Biochemist: The target is an Activator of Hsp90 ATPase homologue 1/2-like C-terminal domain-containing protein from Microbacteriaceae, and the chain shown may be one domain of it. Target sequence: MSDHARIKGHTVTRTVHIEGSRAHVWRALTDPEVMVKWFGDGVEFAALEPGATGSIHWDDYGSFPIEITEVVPDGSFGFRWSGIPAEQLDEYSTHVRFTLADAGSGTDVTVIESGFDTLPGGTRYRRERLEQNREGWDVELDELALLFEGVTG
The binder is an 88-residue minibinder built mainly from two long helices. Starting design: MLEGLTEEEKREIEEFEREMDRKFEKVREEREEKLKEVEKFEREVEESGGPRELRRKLYEYRGKVFFEFQKRFWKLFEEEKEFFRKFR

The two are predicted to dock like this:
């Protein structure tokens, strides 16, 4: 519980320890078939490479368009996405970057979401988006960590 | 694009923002009340040593609360976005 997501200026950051190898955690972050076990109900990417587009879908909430910005196998994965359902990316998008580091027999995953200071709207809108996504990373990354407990080697 | 707005358009924006402030605050207040229940559950799980089955139940409940309120915030975000499209 002490590793909760934190707001630092205009970013959200969190580091969570995952009881799995870097390669297995990499798959959980980048393979749509594994992503749906902790992050959404449907995930599609045209390809796993910078510039590729796709979407992440929650059945009761809608679809979030994405554009991949960084792929360093077993190391980092980044994308732009809307923090609300939309048909395409627009000026209300933020950027998400995951990085992986070996930590004992497991992996530390760090997420940084940025760009909240560039969103249209006033201070209230930006603060609300920031806090909602802070809480979202607590929820989602705890699910990722739980996914690896007792079932991975 | 705020430049060049008529006085009527400025008044309309001000009224909209006040209404949105009220809507966000209402949702936030209801969320804060629900979060007290989540926090109590978190403390109980922590005090028990955090066995996996209890953490699974906590995460399930917390996620349910999060998505319930995220859906309501999403509607407000979209309402604001749609309102400002007519001023682009």
């Amino acid at each position: 519980m002490s590793d909760h997501a934190r707001i630092k200026g205009h970013t959200v950051t969190r580091t969570v320890h995952i009881e799995g190898s870097r390669a297995h955690v990499w798959r959980a972050l980048t393979d749509p078939e594994v992503m749906v076990k902790w992050f959404g109900d449907g995930v599609e990417f045209a390809a796993l490479e910078p510039g590729a587009t796709g979407s992440i879908h929650w059945d009761d909430y809608g679809s979030f368009p994405i554009e991949i910005t960084e792929v360093v196998p077993d190391g980092s994965f980044g994308f732009r996405w809307s923090g609300i359902p939309a048909e395409q990316l627009d000026e209300y998008s933020t950027h998400v970057r995951f990085t992986l580091a070996d930590a004992g027999s497991g992996t530390d995953v760090t997420v940084i979401e940025s760009g909240f200071d560039t969103l249209p709207g006033g201070t209230r809108y930006r603060r609300e988006r920031l806090e909602q996504n802070r809480e979202g990373w607590d929820v989602e990354l705890d699910e990722l960590a739980l996914l690896f407990e007792g079932v991975t080697g | 694009m705020l430049e060049g707005l008529t006085e009527e358009e400025k008044r309309e924006i001000e009224e909209f923002e006040r209404e949105m402030d009220r809507k966000f605050e209402k949702v936030r207040e209801e969320r804060e009340e629900k979060l007290k229940e989540v926090e109590k559950f978190e403390r109980e799980v922590e005090e028990s040593g955090g066995p996996r089955e209890l953490r699974r139940k906590l995460y399930e409940y917390r996620g349910k609360v999060f998505f319930e309120f995220q859906k309501r915030f999403w509607k407000l975000f979209e309402e604001e976005k749609e309102f400002f499209r007519k001023f682009r």
Where does it sit?

Structural biologist: Mostly along target helix residues between R124 and G150, a stretch rich in acids such as E128, E135, D142 and E149. Strand residues Y61 and F64 and loop residues such as D60, I84, P85, D90 and Y92 complete the site. The structures are computed, and the effects on binding are predictions too, so either could be wrong.

Biochemist: Trial 1 makes D21R and R28G in binder helix 1, plus F66L and F67Y in helix 2. What happens?

Structural biologist: A large predicted loss, so the start remains the running best. There, D21 pairs with target R124, R28 with E128, F66 lies against E135, G136 and V139, and F67 covers W58. The model finds no reliable placement for the mutant, so there are no new contacts to compare. One possible reason is that D21R puts a positive charge where an acid had faced R124.

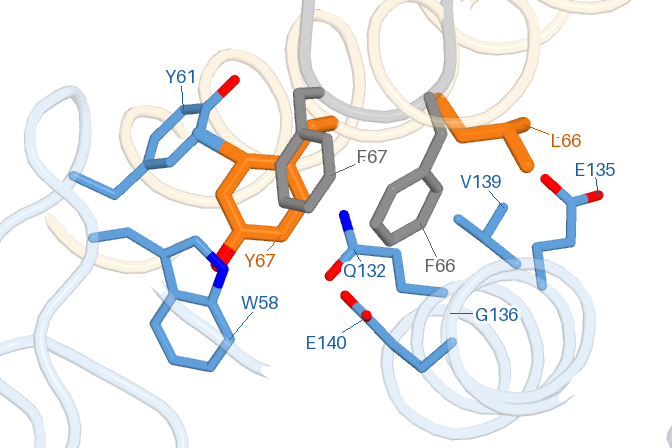
Close-up of F66L and F67Y near target residues W58, E135, G136 and V139, with the old side chains gray, the new ones orange and the target's residues blue. Throughout, dashed lines are the polar contacts of just the one model drawn; some don't hold up in repeat predictions, and the text doesn't count them.

Biochemist: Trial 2 combines M20H, D21E and F24L in helix 1 with Y59G in helix 2.

Structural biologist: Again a large predicted loss, and nothing is carried forward. E21 keeps D21's contact and salt bridge with R124. L24 still meets E128 but loses R124, and H20 drops a marginal contact with R124. Y59 had rested on D142 and L146; G59 reaches neither, and R52 and R56 also come away from L146. Glycine has no side chain to cover that patch, which may contribute.

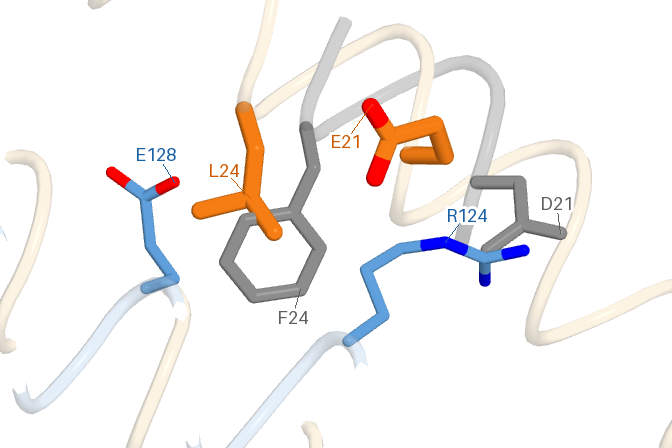
Close-up of F24L and D21E beside target residues R124 and E128.

Biochemist: Trial 3 stays in helix 2: R52V, R55Q, L58I and F77L.

Structural biologist: This is a predicted loss, so the start stands. V52 gives up R52's contact with L146 and its side-chain hydrogen bond to the L146 backbone. Q55 loses the salt bridge with E149. Position 58 touches no target residue before or after. L77 keeps Y125, E128 and R129 but leaves I84 and Q132, while R62 loses V139. Removing two positive charges near an acidic stretch is a likely factor, though the four mutations can't be separated.

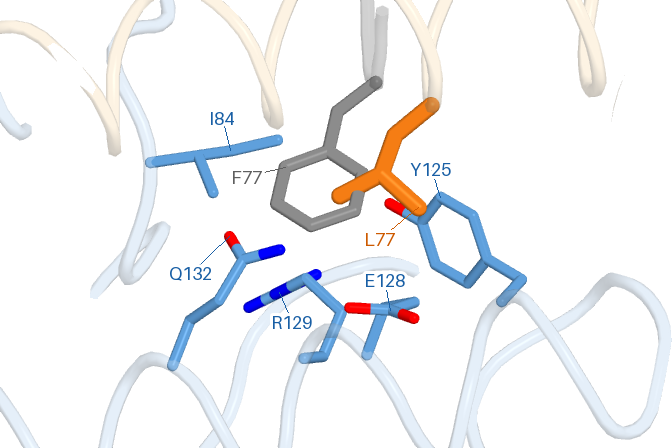
Close-up of F77L with target residues I84, Y125, E128, R129 and Q132.

Biochemist: Trial 4 makes R55L and F73L, both in helix 2.

Structural biologist: Another predicted loss, leaving the running best unchanged. L55 has no partner for E149, and L73 only grazes Q132, where F73 had rested. R52 also lets go of L146, although R31 gains contact with E135. The lost charge pairing at E149 probably matters, but F73L may share the blame.

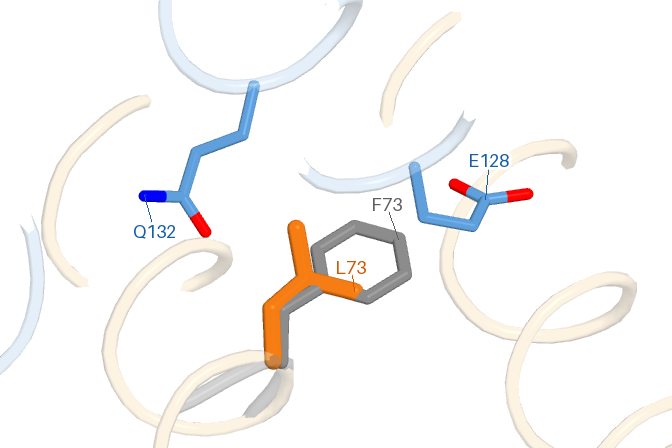
Close-up of F73L beside target residues E128 and Q132.

Biochemist: Trial 5 places R52Y, R55K, F67R and E80V along helix 2.

Structural biologist: A predicted gain, and all four mutations enter the running best. Y52 trades R52's hydrogen bond for contact with L146, E149 and G150. K55 keeps the salt bridge with E149 and adds L146. R67 leaves W58 for Y61, with a backbone hydrogen bond there and salt bridges to E140 and E143. V80 swaps E80's salt bridge with R124 for contact with Y125. F84 gains G121, while E17 loses its salt bridge with R124. The added basic and nonpolar contacts plausibly help, but no single mutation can be credited.

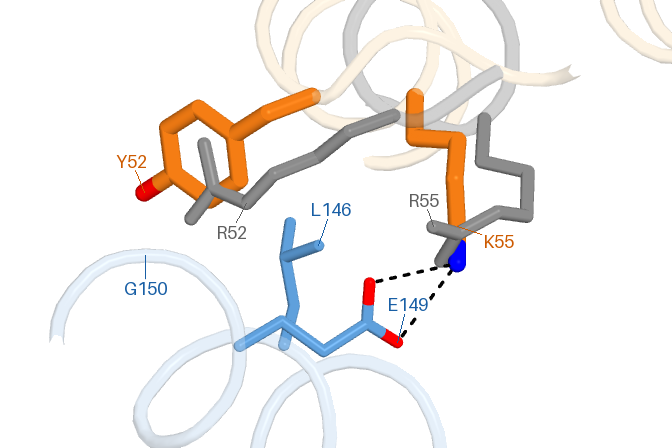
Close-up of R52Y and R55K with target residues L146, E149 and G150.

Biochemist: Trial 6 returns to helix 1 with D21E and F24D.

Structural biologist: No predicted change, so neither is adopted. E21 has only a marginal contact with R124, losing D21's salt bridge. D24 forms one with R124 instead, though it sits near like-charged E128, and E17 regains its own bridge to R124. New acids meeting R124 may offset the lost phenylalanine.

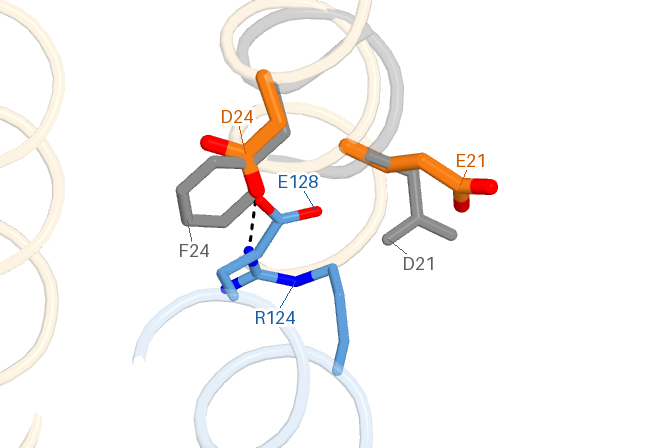
Close-up of F24D and D21E beside target residues R124 and E128.

Biochemist: Trial 7 changes helix 2 at four places: Y52K, R56H, Y59H and W74F.

Structural biologist: Predicted binding holds level, and the running best stays. K52 has only a slight contact with E149, and H56 loses L146. H59 keeps D142 and L146 and adds E143, including a hydrogen bond. F74 retains all of W74's partners: Y61, F64, I84 and P85. Yet K55 loses both L146 and its bridge to E149, and R62 loses some contact with D142. The contacts don't explain why so much loss costs nothing.

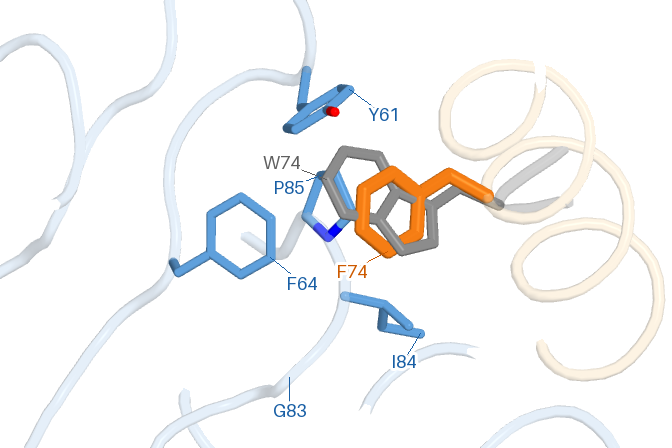
Close-up of W74F with target residues Y61, F64, I84 and P85.

Biochemist: Trial 8 pairs R28H in helix 1 with F77M, E78P and V80I in helix 2.

Structural biologist: It comes out even in the predictions, so nothing is kept. H28 replaces the salt bridge to E128 with a hydrogen bond. M77 holds I84 and Y125 but loses E128, R129 and Q132. P78 gives up only a marginal contact, I80 lightly meets Y92, G121 and Y125, and W74 gains G83. Methionine is still nonpolar, which may soften the loss of the ring at 77.

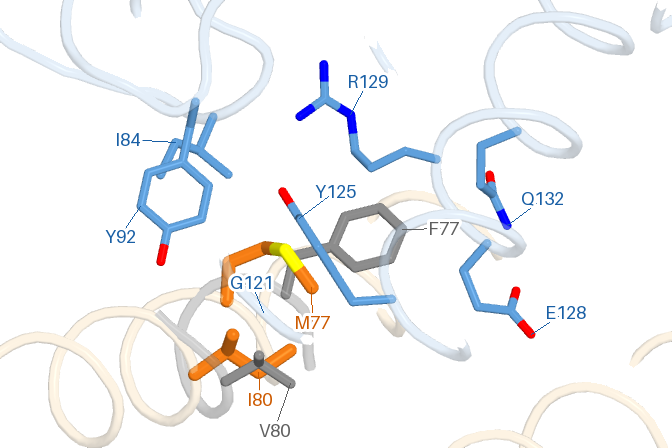
Close-up of F77M and V80I near target residues I84, Y92, G121 and Y125.

Biochemist: Trial 9 has Y52S near the start of helix 2 and K71W further along.

Structural biologist: A predicted loss, so both are dropped. S52 keeps only a faint contact with E149, losing L146 and G150. W71 touches D60 and Y61, just as K71 did. Serine may be too small to cover the L146 patch, but K52 gave up similar contacts in trial 7 without a predicted loss, so K71W may also contribute.

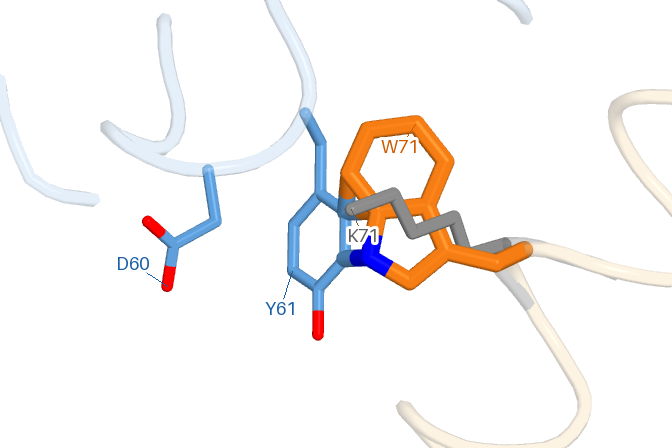
Close-up of K71W with target residues D60 and Y61.

Biochemist: Trial 10 trims side chains: R28T in helix 1, R67A and K81G in helix 2, and R88S in the end loop.

Structural biologist: No real predicted change, and the running best stands. T28 only skims R124 and E128. A67 loses Y61, E140 and E143; G81 loses the bridge to D90 and nearly all contact with Y92; S88 loses E91 and P120. E78 gains I84 and P85, though F77 leaves I84. Perhaps these charge pairs add little to binding overall.

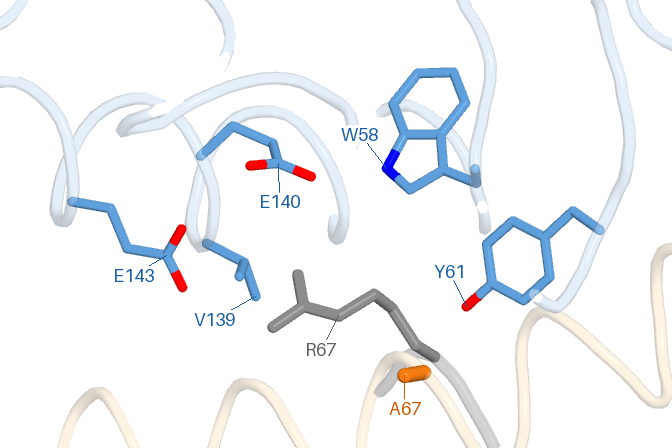
Close-up of R67A near target residues Y61, E140 and E143.

Biochemist: Trial 11 makes K55A and R62L in helix 2.

Structural biologist: That brings a predicted loss, so neither is kept. A55 abandons L146 and E149, and L62 abandons D142. New contacts from E17 to R124, including a salt bridge, and from M20 to Y125 don't make up for it. Both mutations leave a target acid without its basic partner, a likely cause, though the trial can't divide it between them.

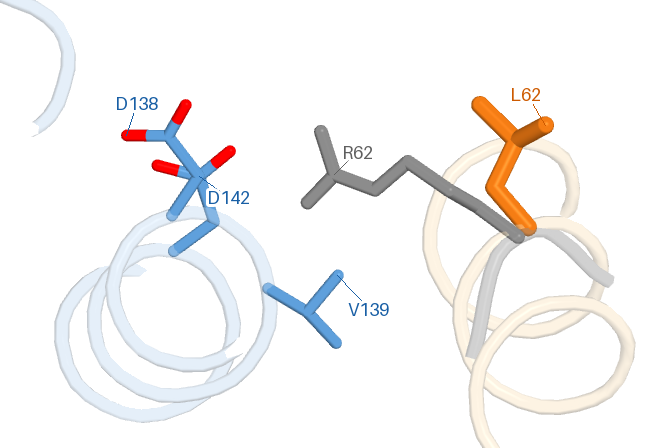
Close-up of R62L with target residues D138, V139 and D142.

Biochemist: Trial 12 tries R62E and F77W, also in helix 2.

Structural biologist: A predicted loss again, with no update. E62 now sits near like-charged D142, where R62 had a salt bridge. W77 keeps I84, Y125 and R129 and hydrogen-bonds to Q132, but leaves E128. E17 regains its bridge to R124. Charge repulsion at D142 is the simplest suspect, with W77 not ruled out.

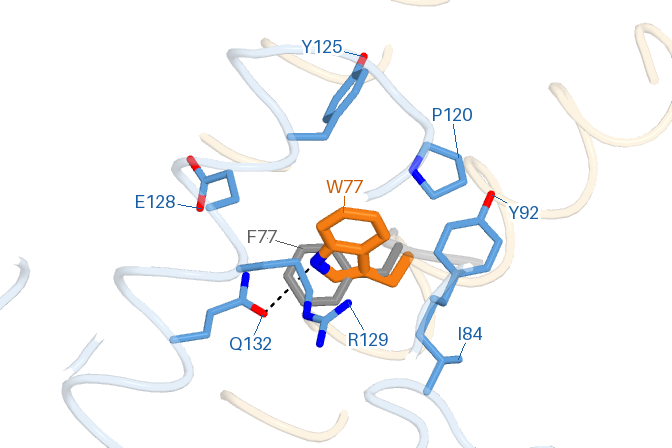
Close-up of F77W with target residues I84, Y125, E128, R129 and Q132.

Biochemist: Trial 13 makes Y59K and E68F in helix 2.

Structural biologist: The result is a predicted loss, and the running best is unchanged. K59 just brushes D142 and L146, which Y59 had covered. F68 gives up a slight contact with Y61. Nearby, Y52 loses L146 and G150, and K55 loses L146. Lysine lacks the aromatic ring that covered this patch, a probable factor.

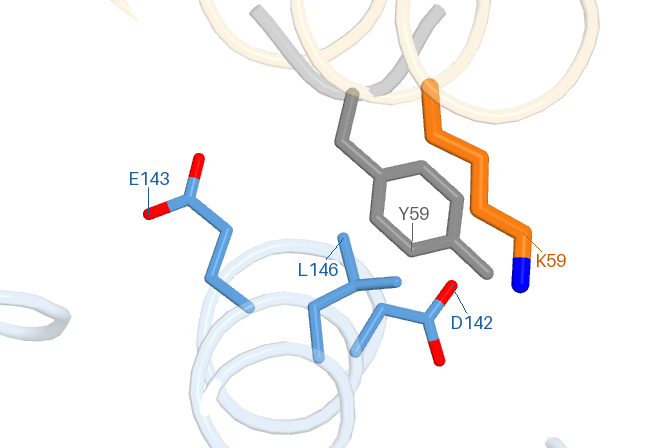
Close-up of Y59K beside target residues D142, E143 and L146.

Biochemist: Trial 14 takes four neighbors in helix 2: Q70E, K71E, F77Q and E78W.

Structural biologist: A large predicted loss, and none carries over. E70 rests on Y61, which Q70 had only grazed, while E71 keeps Y61 but loses D60. Q77 retains just Y125 from F77's five partners, and W78 touches nothing on the target. Replacing a large nonpolar ring with a polar chain at 77 may be costly, but four mutations moved together.

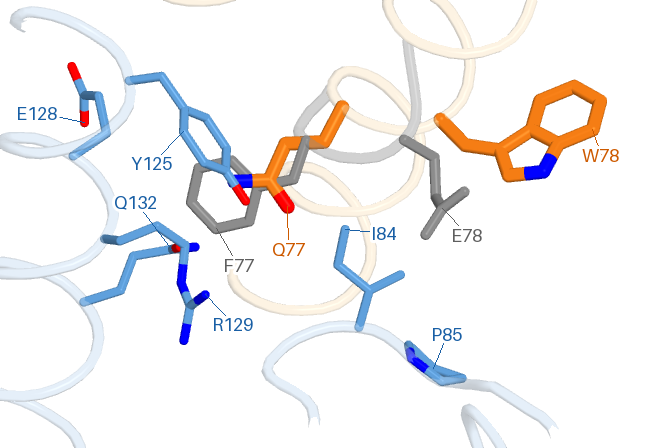
Close-up of F77Q and E78W with target residues I84, P85, Y125, E128, R129 and Q132.

Biochemist: Trial 15 combines R31K in helix 1 with F73W, F77Y and V80A in helix 2.

Structural biologist: A predicted loss, so the running best holds. K31 keeps the salt bridge with E135. W73 even gains Y125 and E128, with a hydrogen bond to E128. But Y77 holds only I84 and Y125, and A80 loses Y125. R28 also drops its bridge to E128, W74 leaves F64, and F84 leaves G121. The lost nonpolar cover at 77 and 80 may outweigh the gains at 73.

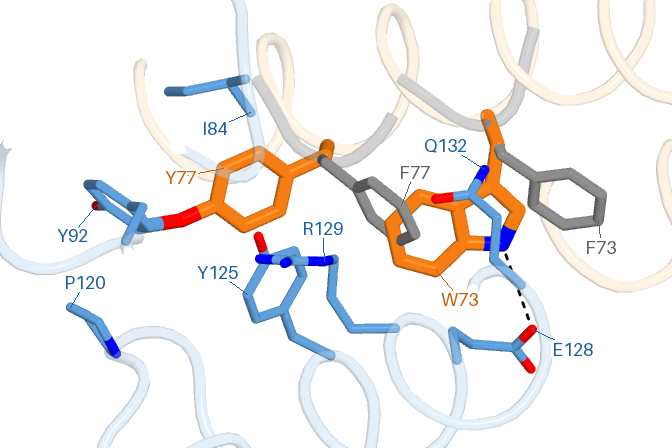
Close-up of F77Y and F73W with target residues I84, Y125, E128, R129 and Q132.

Biochemist: Trial 16 makes L35Y at the end of helix 1 and W74I in helix 2.

Structural biologist: A predicted gain, and both mutations join the running best. Y35 makes only a marginal contact with E135. I74 keeps Y61 and P85 but gives up F64 and I84. Elsewhere, F24 gains Y125, R28 gains a hydrogen bond to Q132, and R67 gains a salt bridge with D60 while losing its backbone hydrogen bond to Y61. D21 loses its bridge to R124. These mixed contacts don't clearly explain the gain, nor which mutation drives it.

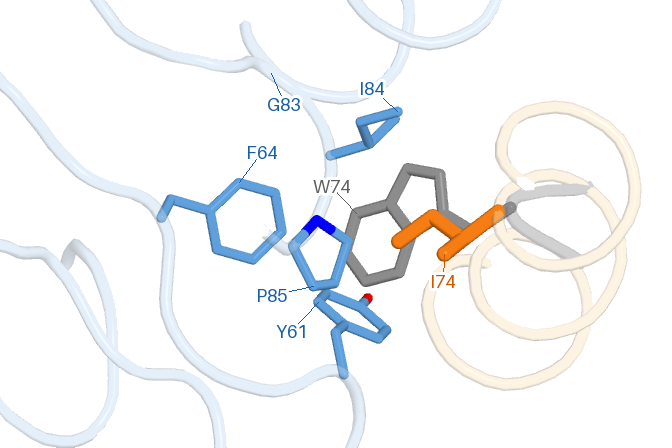
Close-up of W74I with target residues Y61, F64, I84 and P85.

Biochemist: Which design is the overall best?

Structural biologist: The one from trial 16, a large predicted gain over the start. It carries L35Y, R52Y, R55K, F67R, W74I and E80V. Final sequence: MLEGLTEEEKREIEEFEREMDRKFEKVREEREEKYKEVEKFEREVEESGGPYELKRKLYEYRGKVFREFQKRFIKLFEEVKEFFRKFR

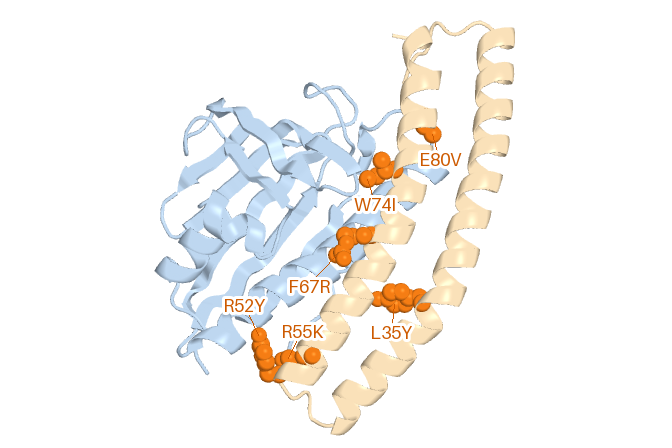
The whole final complex, with the target pale blue, the binder pale orange and the side chains that differ from the start as orange spheres.

Biochemist: So what does this target want from a binder?

Structural biologist: The predictions favor a helix that matches the target's acids with bases and its nonpolar patches with hydrophobic side chains. Keep a basic residue at 55 for E149 and at 62 for D142; every uncharged or acidic replacement there came in a losing combination. Around L146, favor Y52 and an aromatic ring at 59, where histidine was tolerated but glycine and lysine came with losses.

At 77, phenylalanine looks best: L, W, Q and Y all appeared in losing sets, while methionine held level in one. Position 80 seems to suit V or I better than A. Position 74 accepts W, F or I against Y61 and P85, and F73 is worth keeping, since L and W both came with losses.

Positions 28 and 67 look more forgiving, as several contact-poor replacements there held level. Avoid an acid facing D142, a polar side chain at 77, and stripping the bases opposite E149 and D142. Most of these mutations were tested together, so treat each lesson as a lead, not a proven rule.